# Tuning a minibinder against a Shewanella phosphate transport protein

The surface this binder covers is a stretch of helix where an alanine, an arginine and a phenylalanine lie exposed, flanked by a hydrophobic patch and by loops carrying more arginines. It belongs to the periplasmic component of an ABC-type phosphate transport system from Shewanella.

Target sequence, possibly a single domain: MKRLIISLIAWLLVCFPVRADDALYVVVNTTNGIENLSHHEVVDIFMGRDRTFPDGNKVTVFDNSSDTETRALFYRQLVNRSLAQVSSYWARLQFSARVTQPREIGQRQALLELMNSTPSGITFVKSTELDPALKVVYKFDP

Starting binder: SMSELIIDYLEERREWYRENGTEEQREEFSRLFEEFKRLMREGRYEEAREVYLEIIEKFGDPELDI

The binder has 66 residues, forming three helices and a tail. Its helices gather around the target's Ala91, Arg92 and Phe95, while its acidic tail runs past the target's Arg81 and Tyr89. Both chains happen to have an Arg49.

Nothing here is measured in a lab: every structure is computed, and every outcome is a prediction model's assessment of the interface. Each round mutates the parent, meaning the best design so far, and mutations carry forward only when the variant becomes the new parent.

## Round 1: I6A, Y9H, D61Q and E63M

In the binder's first helix, Ile6 rests against the target's Ala91, Arg92 and Phe95, and Tyr9 lies along Arg92. In the tail, Asp61 and Glu63 form salt bridges with that same arginine, and Glu63 adds a backbone hydrogen bond to the target's Arg81.

Together the mutations bring a large predicted loss, and the binder can no longer be placed reliably. Stripping both packing and charge from around Arg92 is a plausible cause, but no single mutation can be blamed.

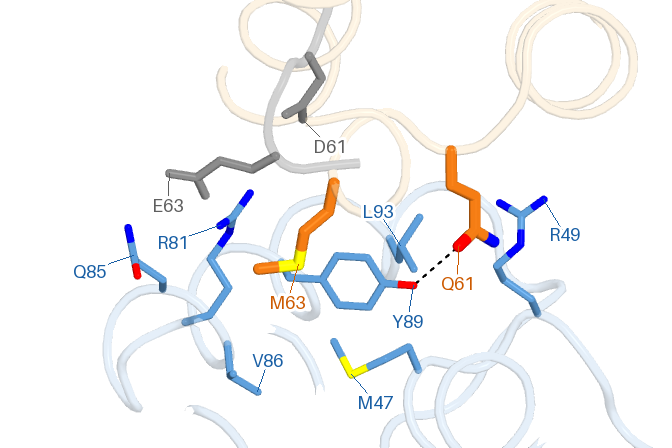
E63M and D61Q, with old side chains in gray, new ones in orange, and target residues, including Arg49, Arg81 and Tyr89, in blue. In every panel, a dashed line is a polar contact in that particular model; the discussion ignores those that don't recur across predictions.

## Round 2: Y52N

Tyr52, in the binder's third helix, sets its ring against the target's Arg92 and Phe95. Asparagine is smaller and more polar.

The predicted loss is large, with no dependable docked structure. Asparagine probably lacks the broad surface needed to cover those side chains.

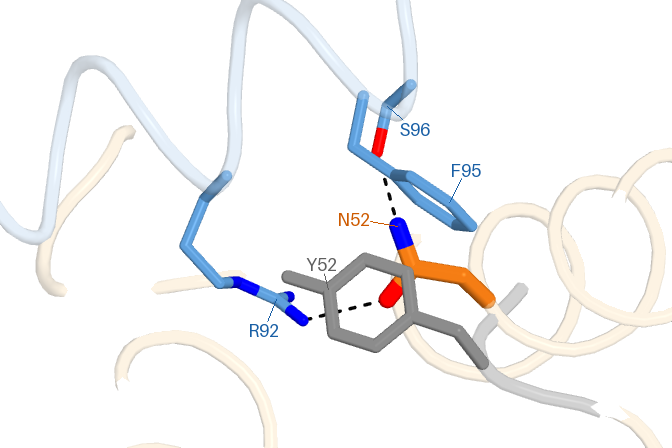
Y52N beside the target's Arg92, Phe95 and Ser96.

## Round 3: Y52V

The same tyrosine, lying against the target's Arg92 and Phe95, now becomes valine, which is short and hydrophobic.

Again there is a large predicted loss, and the binder's position is uncertain. Hydrophobic character alone seems insufficient, which suggests that the ring's reach and shape matter.

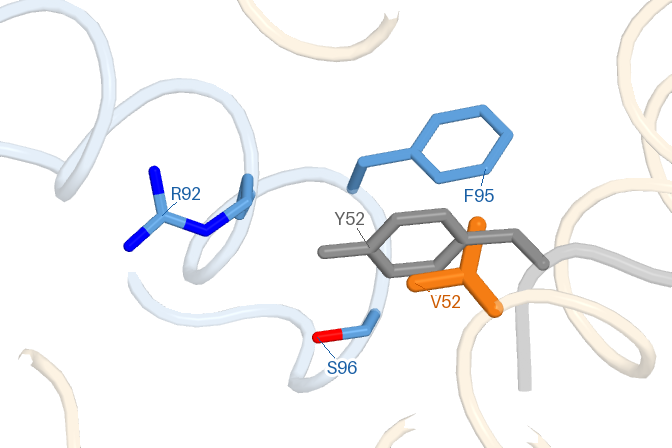
Y52V with the target's Arg92, Phe95 and Ser96.

## Round 4: D61A

The binder's Asp61 pairs with the target's Arg92, and alanine removes its negative charge.

This gives a predicted loss. Ala61 makes no consistent contact with the target, so the missing salt bridge is the likely cost.

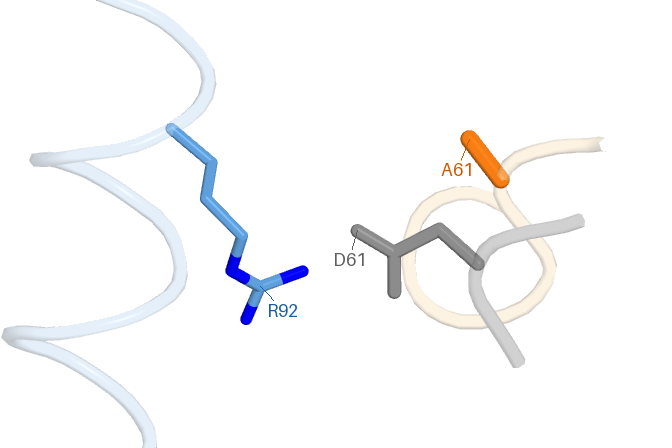
D61A next to the target's Arg92.

## Round 5: D61E

Here Asp61, partner to the target's Arg92, keeps its charge but grows by one carbon.

The prediction is essentially unchanged. Glu61 pairs with the target's Arg98 instead, and the binder's Arg49 picks up contact with the target's Ser96. Alongside round 4, this suggests that an acid helps here and that either arginine can serve as its partner. The parent keeps Asp61.

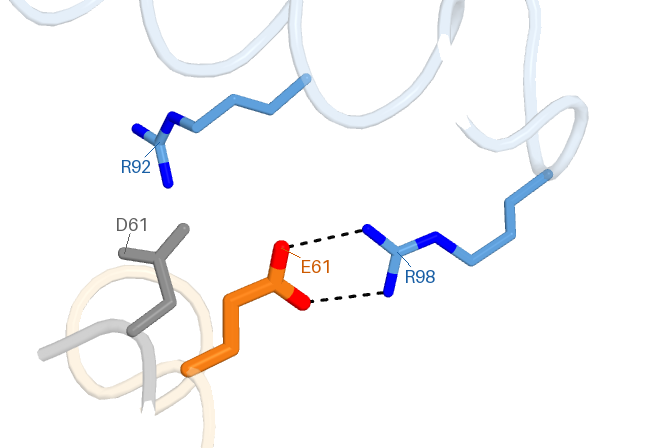
D61E with the target's Arg92 and Arg98.

## Round 6: E63F

The binder's Glu63 has a salt bridge to the target's Arg92 and a backbone hydrogen bond to its Arg81. Phenylalanine replaces the acid with an uncharged ring.

Neither a gain nor a loss is predicted, so Glu63 stays. Phe63 settles against the target's Arg81, Gln85, Val86 and Tyr89, and that packing may repay the polar contacts it gives up.

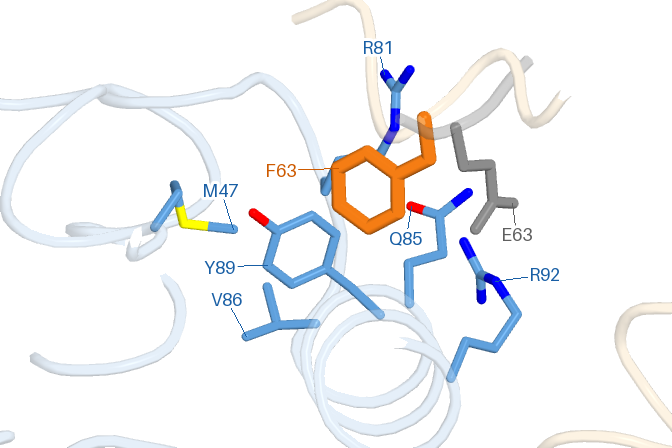
E63F among target residues including Arg81, Gln85, Val86, Tyr89 and Arg92.

## Round 7: E63D

Glu63, with its links to the target's Arg81 and Arg92, is shortened to aspartate.

The result is a predicted gain, and this variant becomes the parent. Asp63 forms salt bridges with both arginines, touches the target's Tyr89 and makes a backbone hydrogen bond to the target's Arg49. The shorter acid appears to fit better between the positive charges. Elsewhere, the binder's Arg49 gains contact with the target's Ser96, while the binder's Ile66 loses contact with the target's Met47.

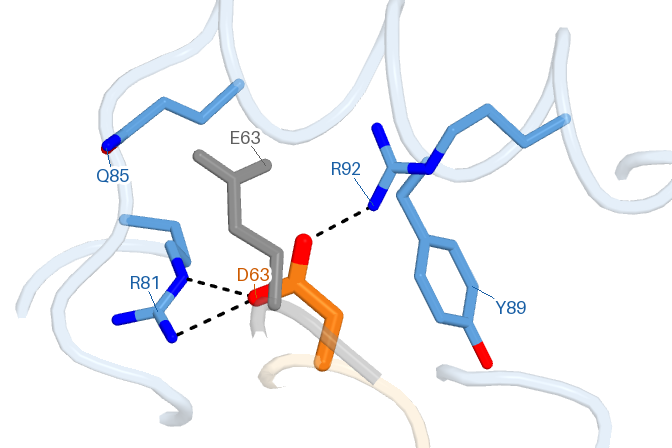
E63D with the target's Arg81, Gln85, Tyr89 and Arg92.

## Round 8: Y9W, Y45P, L53E and D63L

The binder's Tyr9 lies on the target's Arg92. In the third helix, Tyr45 only grazes the target's Phe95, as Leu53 does its Ser96 and Arg98. Asp63 holds the salt bridges just described.

A large predicted loss follows. Trp9, Pro45 and Glu53 keep much the same contacts, while Leu63 touches the target's Arg81 and Tyr89 without any salt bridge. The lost charge may contribute, as may proline's tendency to disrupt helices, but their effects cannot be separated.

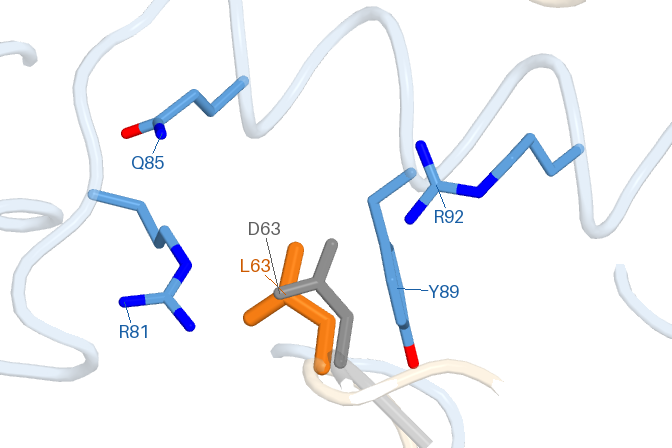
D63L beside the target's Arg81, Gln85, Tyr89 and Arg92.

## Round 9: R49F

The binder's Arg49 lies against the target's Phe95 and Ser96 and hydrogen bonds to the backbone of Phe95. It becomes phenylalanine.

The swap produces a large predicted loss and leaves no trustworthy placement for the binder. A phenyl ring can pack but cannot donate that hydrogen bond, which may be what aligns the third helix on the target.

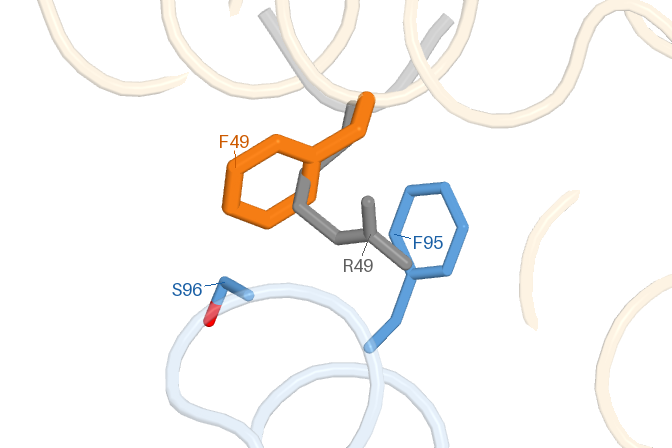
The binder's R49F with the target's Phe95 and Ser96.

## Round 10: E4Q

Glu4, in the binder's first helix, has no lasting contact with the target. Glutamine keeps its shape without the charge.

The prediction holds level, and the mutation is not kept. Gln4 also stays off the target, which probably explains the indifference. Some contacts shift elsewhere: the binder's Glu46 pairs with the target's Arg98, the binder's Arg49 sits near that like charge, and its Tyr52 reaches the target's Ser96.

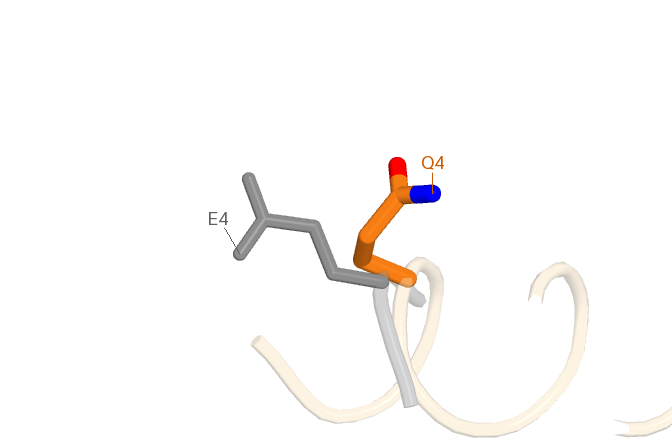
E4Q, with no target residue near enough to draw.

## Round 11: Y9F

The binder's Tyr9 rests on the target's Arg92. Phenylalanine retains the ring and drops the hydroxyl.

This earns a predicted gain, so Y9F joins E63D in the parent. Phe9 rests on the same arginine, and the contacts do not explain the difference. Perhaps the hydroxyl was partly buried without a good partner.

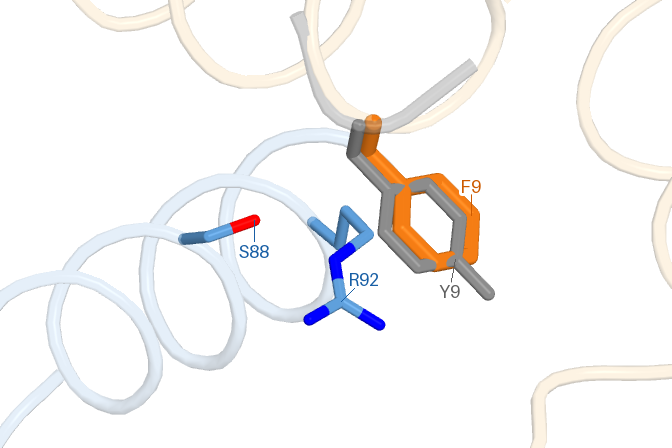
Y9F alongside the target's Ser88 and Arg92.

## Round 12: E57R

Glu57, in the binder's third helix, makes no regular contact with the target. Arginine reverses its charge.

No real change is predicted, and the parent stands. Arg57 finds no partner either, so the position seems too far from the target for its charge to matter much.

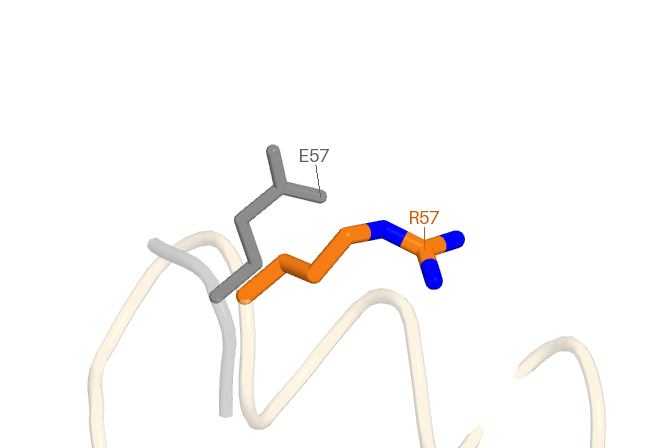
E57R, with no target residue within drawing range.

## Round 13: F36A

Phe36 reaches from the binder's second helix to meet the target's Phe95. Alanine cuts it back to a methyl group.

The predicted loss is large, and the docking becomes uncertain. Removing the ring probably opens the hydrophobic pocket around Phe95, and may also loosen the binder's own core.

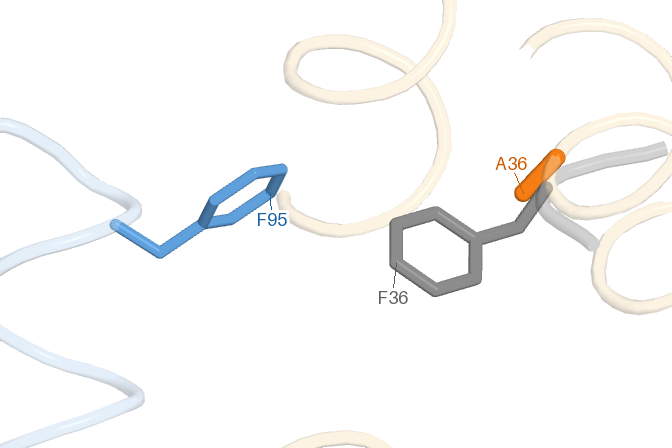
F36A near the target's Phe95, with the variant laid onto the parent's pose.

## Round 14: I6A

The binder's Ile6 touches the target's Ala91, Arg92 and Phe95. Its mutation to alanine, part of round 1, now comes alone.

By itself it causes a large predicted loss, again without a reliable arrangement of the complex. Alanine is probably too small to fill the space against the target's helix.

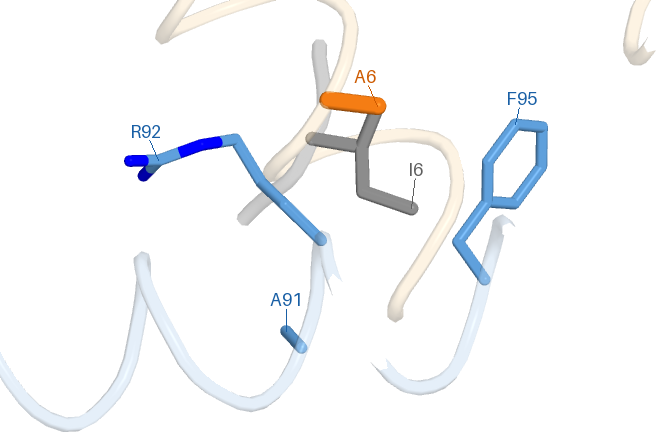
I6A facing the target's Ala91, Arg92 and Phe95.

## Round 15: M2I, I6V, L53K and L64K

The binder's Met2 and Ile6 both touch the target's Ala91 and Phe95, with Ile6 also on Arg92. Its Leu53 just brushes the target's Ser96, and its Leu64 skims the target's Arg49, Tyr89, Leu93 and Arg98.

The set yields a predicted gain, and all four mutations enter the parent. Ile2 keeps methionine's contacts and adds the target's Gln94, while Val6 keeps those of isoleucine. Lys53 still brushes Ser96, and Lys64 has no stable contact.

The tail also rearranges. The binder's Pro62 gains a backbone hydrogen bond and its Asp65 a salt bridge, both to the target's Arg81, and Ile66 meets the target's Tyr89. In exchange, Asp61 loses its bridge to the target's Arg92, and Asp63 its bridge to Arg81. Snugger helix packing or the resettled tail could explain the gain, but no mutation is tested alone.

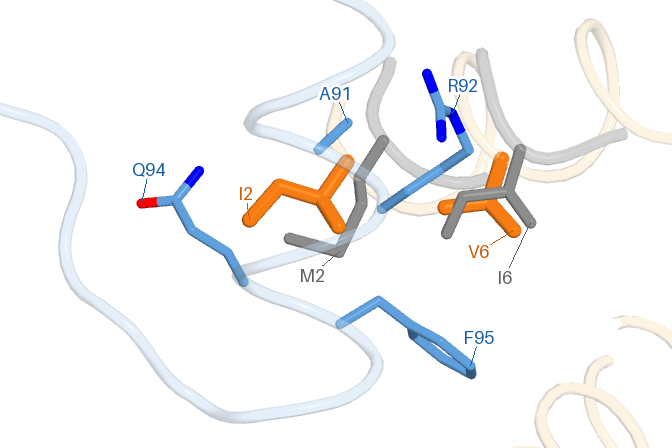
I6V and M2I against the target's Ala91, Arg92, Gln94 and Phe95.

## Round 16: Y52D

The binder's Tyr52 now covers the target's Arg92, Phe95 and Ser96. Aspartate puts a small acid in its place.

The outcome is a large predicted loss. Asp52 does form a salt bridge with Arg92, but the ring's packing is gone, and among other shifts the binder's Ile2 loses the target's Ala91 and Phe95. As with asparagine and valine, the missing ring is the likely problem, and a charge pair does not appear to make up for it.

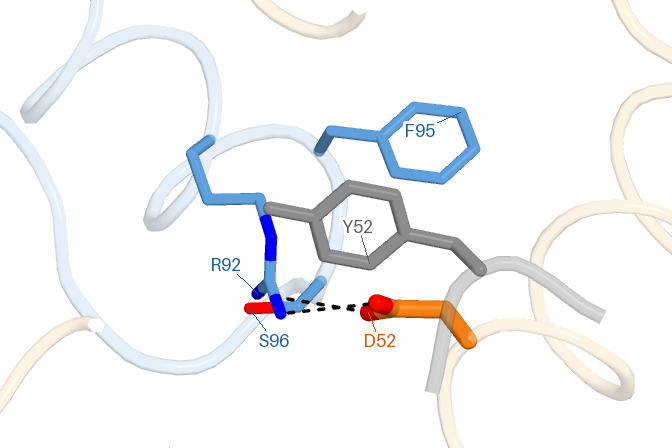
Y52D with the target's Arg92, Phe95 and Ser96.

## Round 17: R49H

The binder's Arg49 still hydrogen bonds to the backbone of the target's Phe95, touching Phe95 and Ser96 and lying near the target's Arg98. Histidine is shorter and mostly neutral.

This too registers as a large predicted loss. His49 preserves the packing but not the hydrogen bond. Together with round 9, that points to the bond being worth more than any relief from repulsion by Arg98.

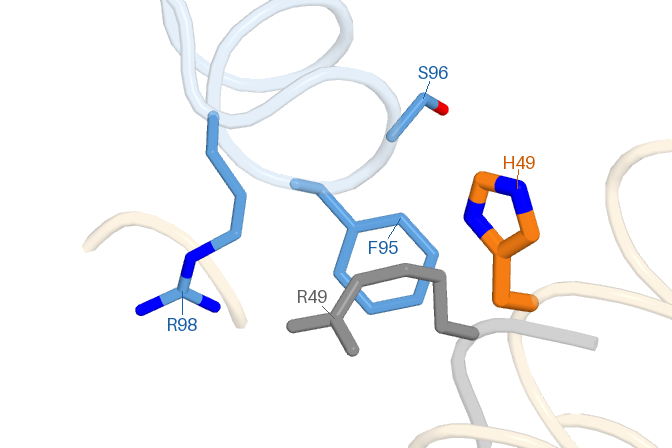
The binder's R49H near the target's Phe95, Ser96 and Arg98.

## Round 18: I66T

Ile66, the binder's last residue, nestles against the target's Met47, Val79 and Tyr89, with a backbone hydrogen bond to the target's Arg49. Threonine is similarly branched, but smaller and polar.

A large loss is predicted. Thr66 retains only a glancing contact with that arginine. The binder's Asp61 and Asp63 recover their earlier salt bridges while Asp65 loses its own, suggesting that the tail shifts once its hydrophobic anchor is gone.

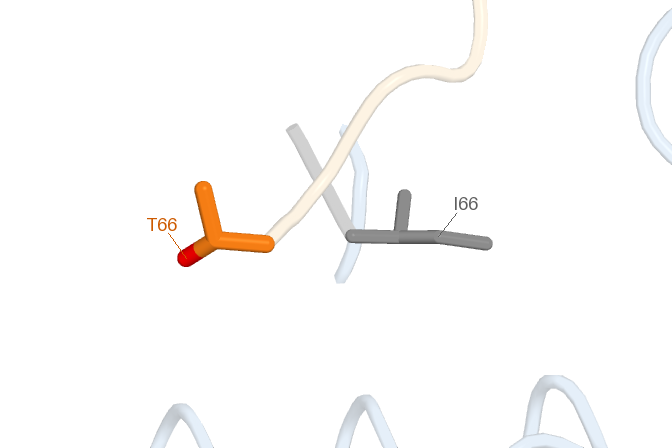
I66T, with the parent laid onto the new pose and no target residue close enough to draw.

## Round 19: I2E, L5A, F9V and K53R

In the binder's first helix, Ile2 touches the target's Ala91, Gln94 and Phe95, Leu5 touches Ala91, and Phe9 lies on the target's Arg92. In the third helix, Lys53 grazes the target's Ser96.

The combination ends in a large predicted loss. Glu2 and Val9 keep the same neighbors, Ala5 meets the target's Ser88, and Arg53 hydrogen bonds to the backbone of Ser96. However, the binder's Val6 and Tyr52 lose contact with the target's Ala91 and Arg92, respectively. A thinner hydrophobic face on the first helix is a likely cause, though each mutation's share is unknown.

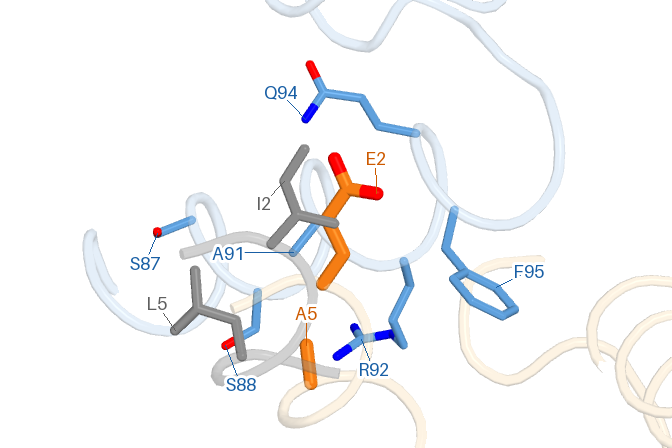
I2E and L5A with target residues including Ser88, Ala91, Gln94 and Phe95.

## The final design

The best design is the parent from round 15, carrying M2I, I6V, Y9F, L53K, E63D and L64K. It shows a large predicted gain over the start, and its interface is modelled with confidence.

Final sequence: SISELVIDFLEERREWYRENGTEEQREEFSRLFEEFKRLMREGRYEEAREVYKEIIEKFGDPDKDI

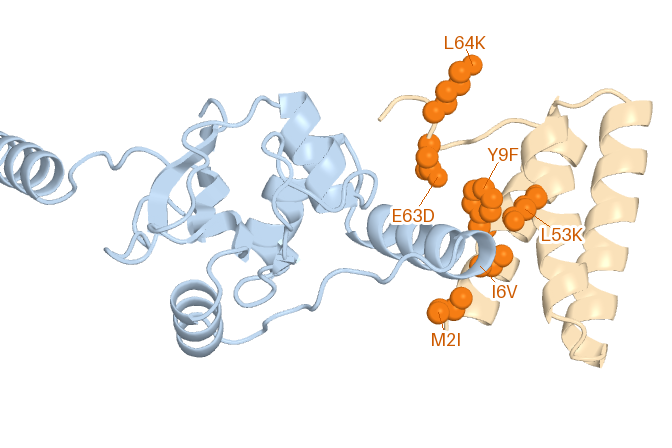
The final complex, with the target in pale blue, the binder in pale orange, and side chains that differ from the start as orange spheres.

## What this target wants from a binder

The predictions favor a hydrophobic enclosure for the target's Phe95 that extends over its Ala91 and Arg92. On the binder, that means aromatic rings at 36 and 52, phenylalanine over tyrosine at 9, and nonpolar side chains at 2, 5, 6 and 40, although 2 and 5 are never varied alone and 40 not at all. Position 6 accepts isoleucine or, in the company of other mutations, valine. Binder position 49 favors arginine, probably for its hydrogen bond to the target's backbone.

In the tail, the predictions favor isoleucine at 66, against the target's Met47, Val79 and Tyr89, and acids near the target's Arg81 and Arg92, especially aspartate at 63. Binder positions 4 and 57 tolerate the charge changes tried.

The changes to avoid are alanine at binder positions 6 or 36, a small side chain at 52, a ring in place of arginine at 49, and a small polar residue at 66. Although this surface is rich in arginine, the modelled salt bridges can trade partners, while the central packing appears much harder to replace.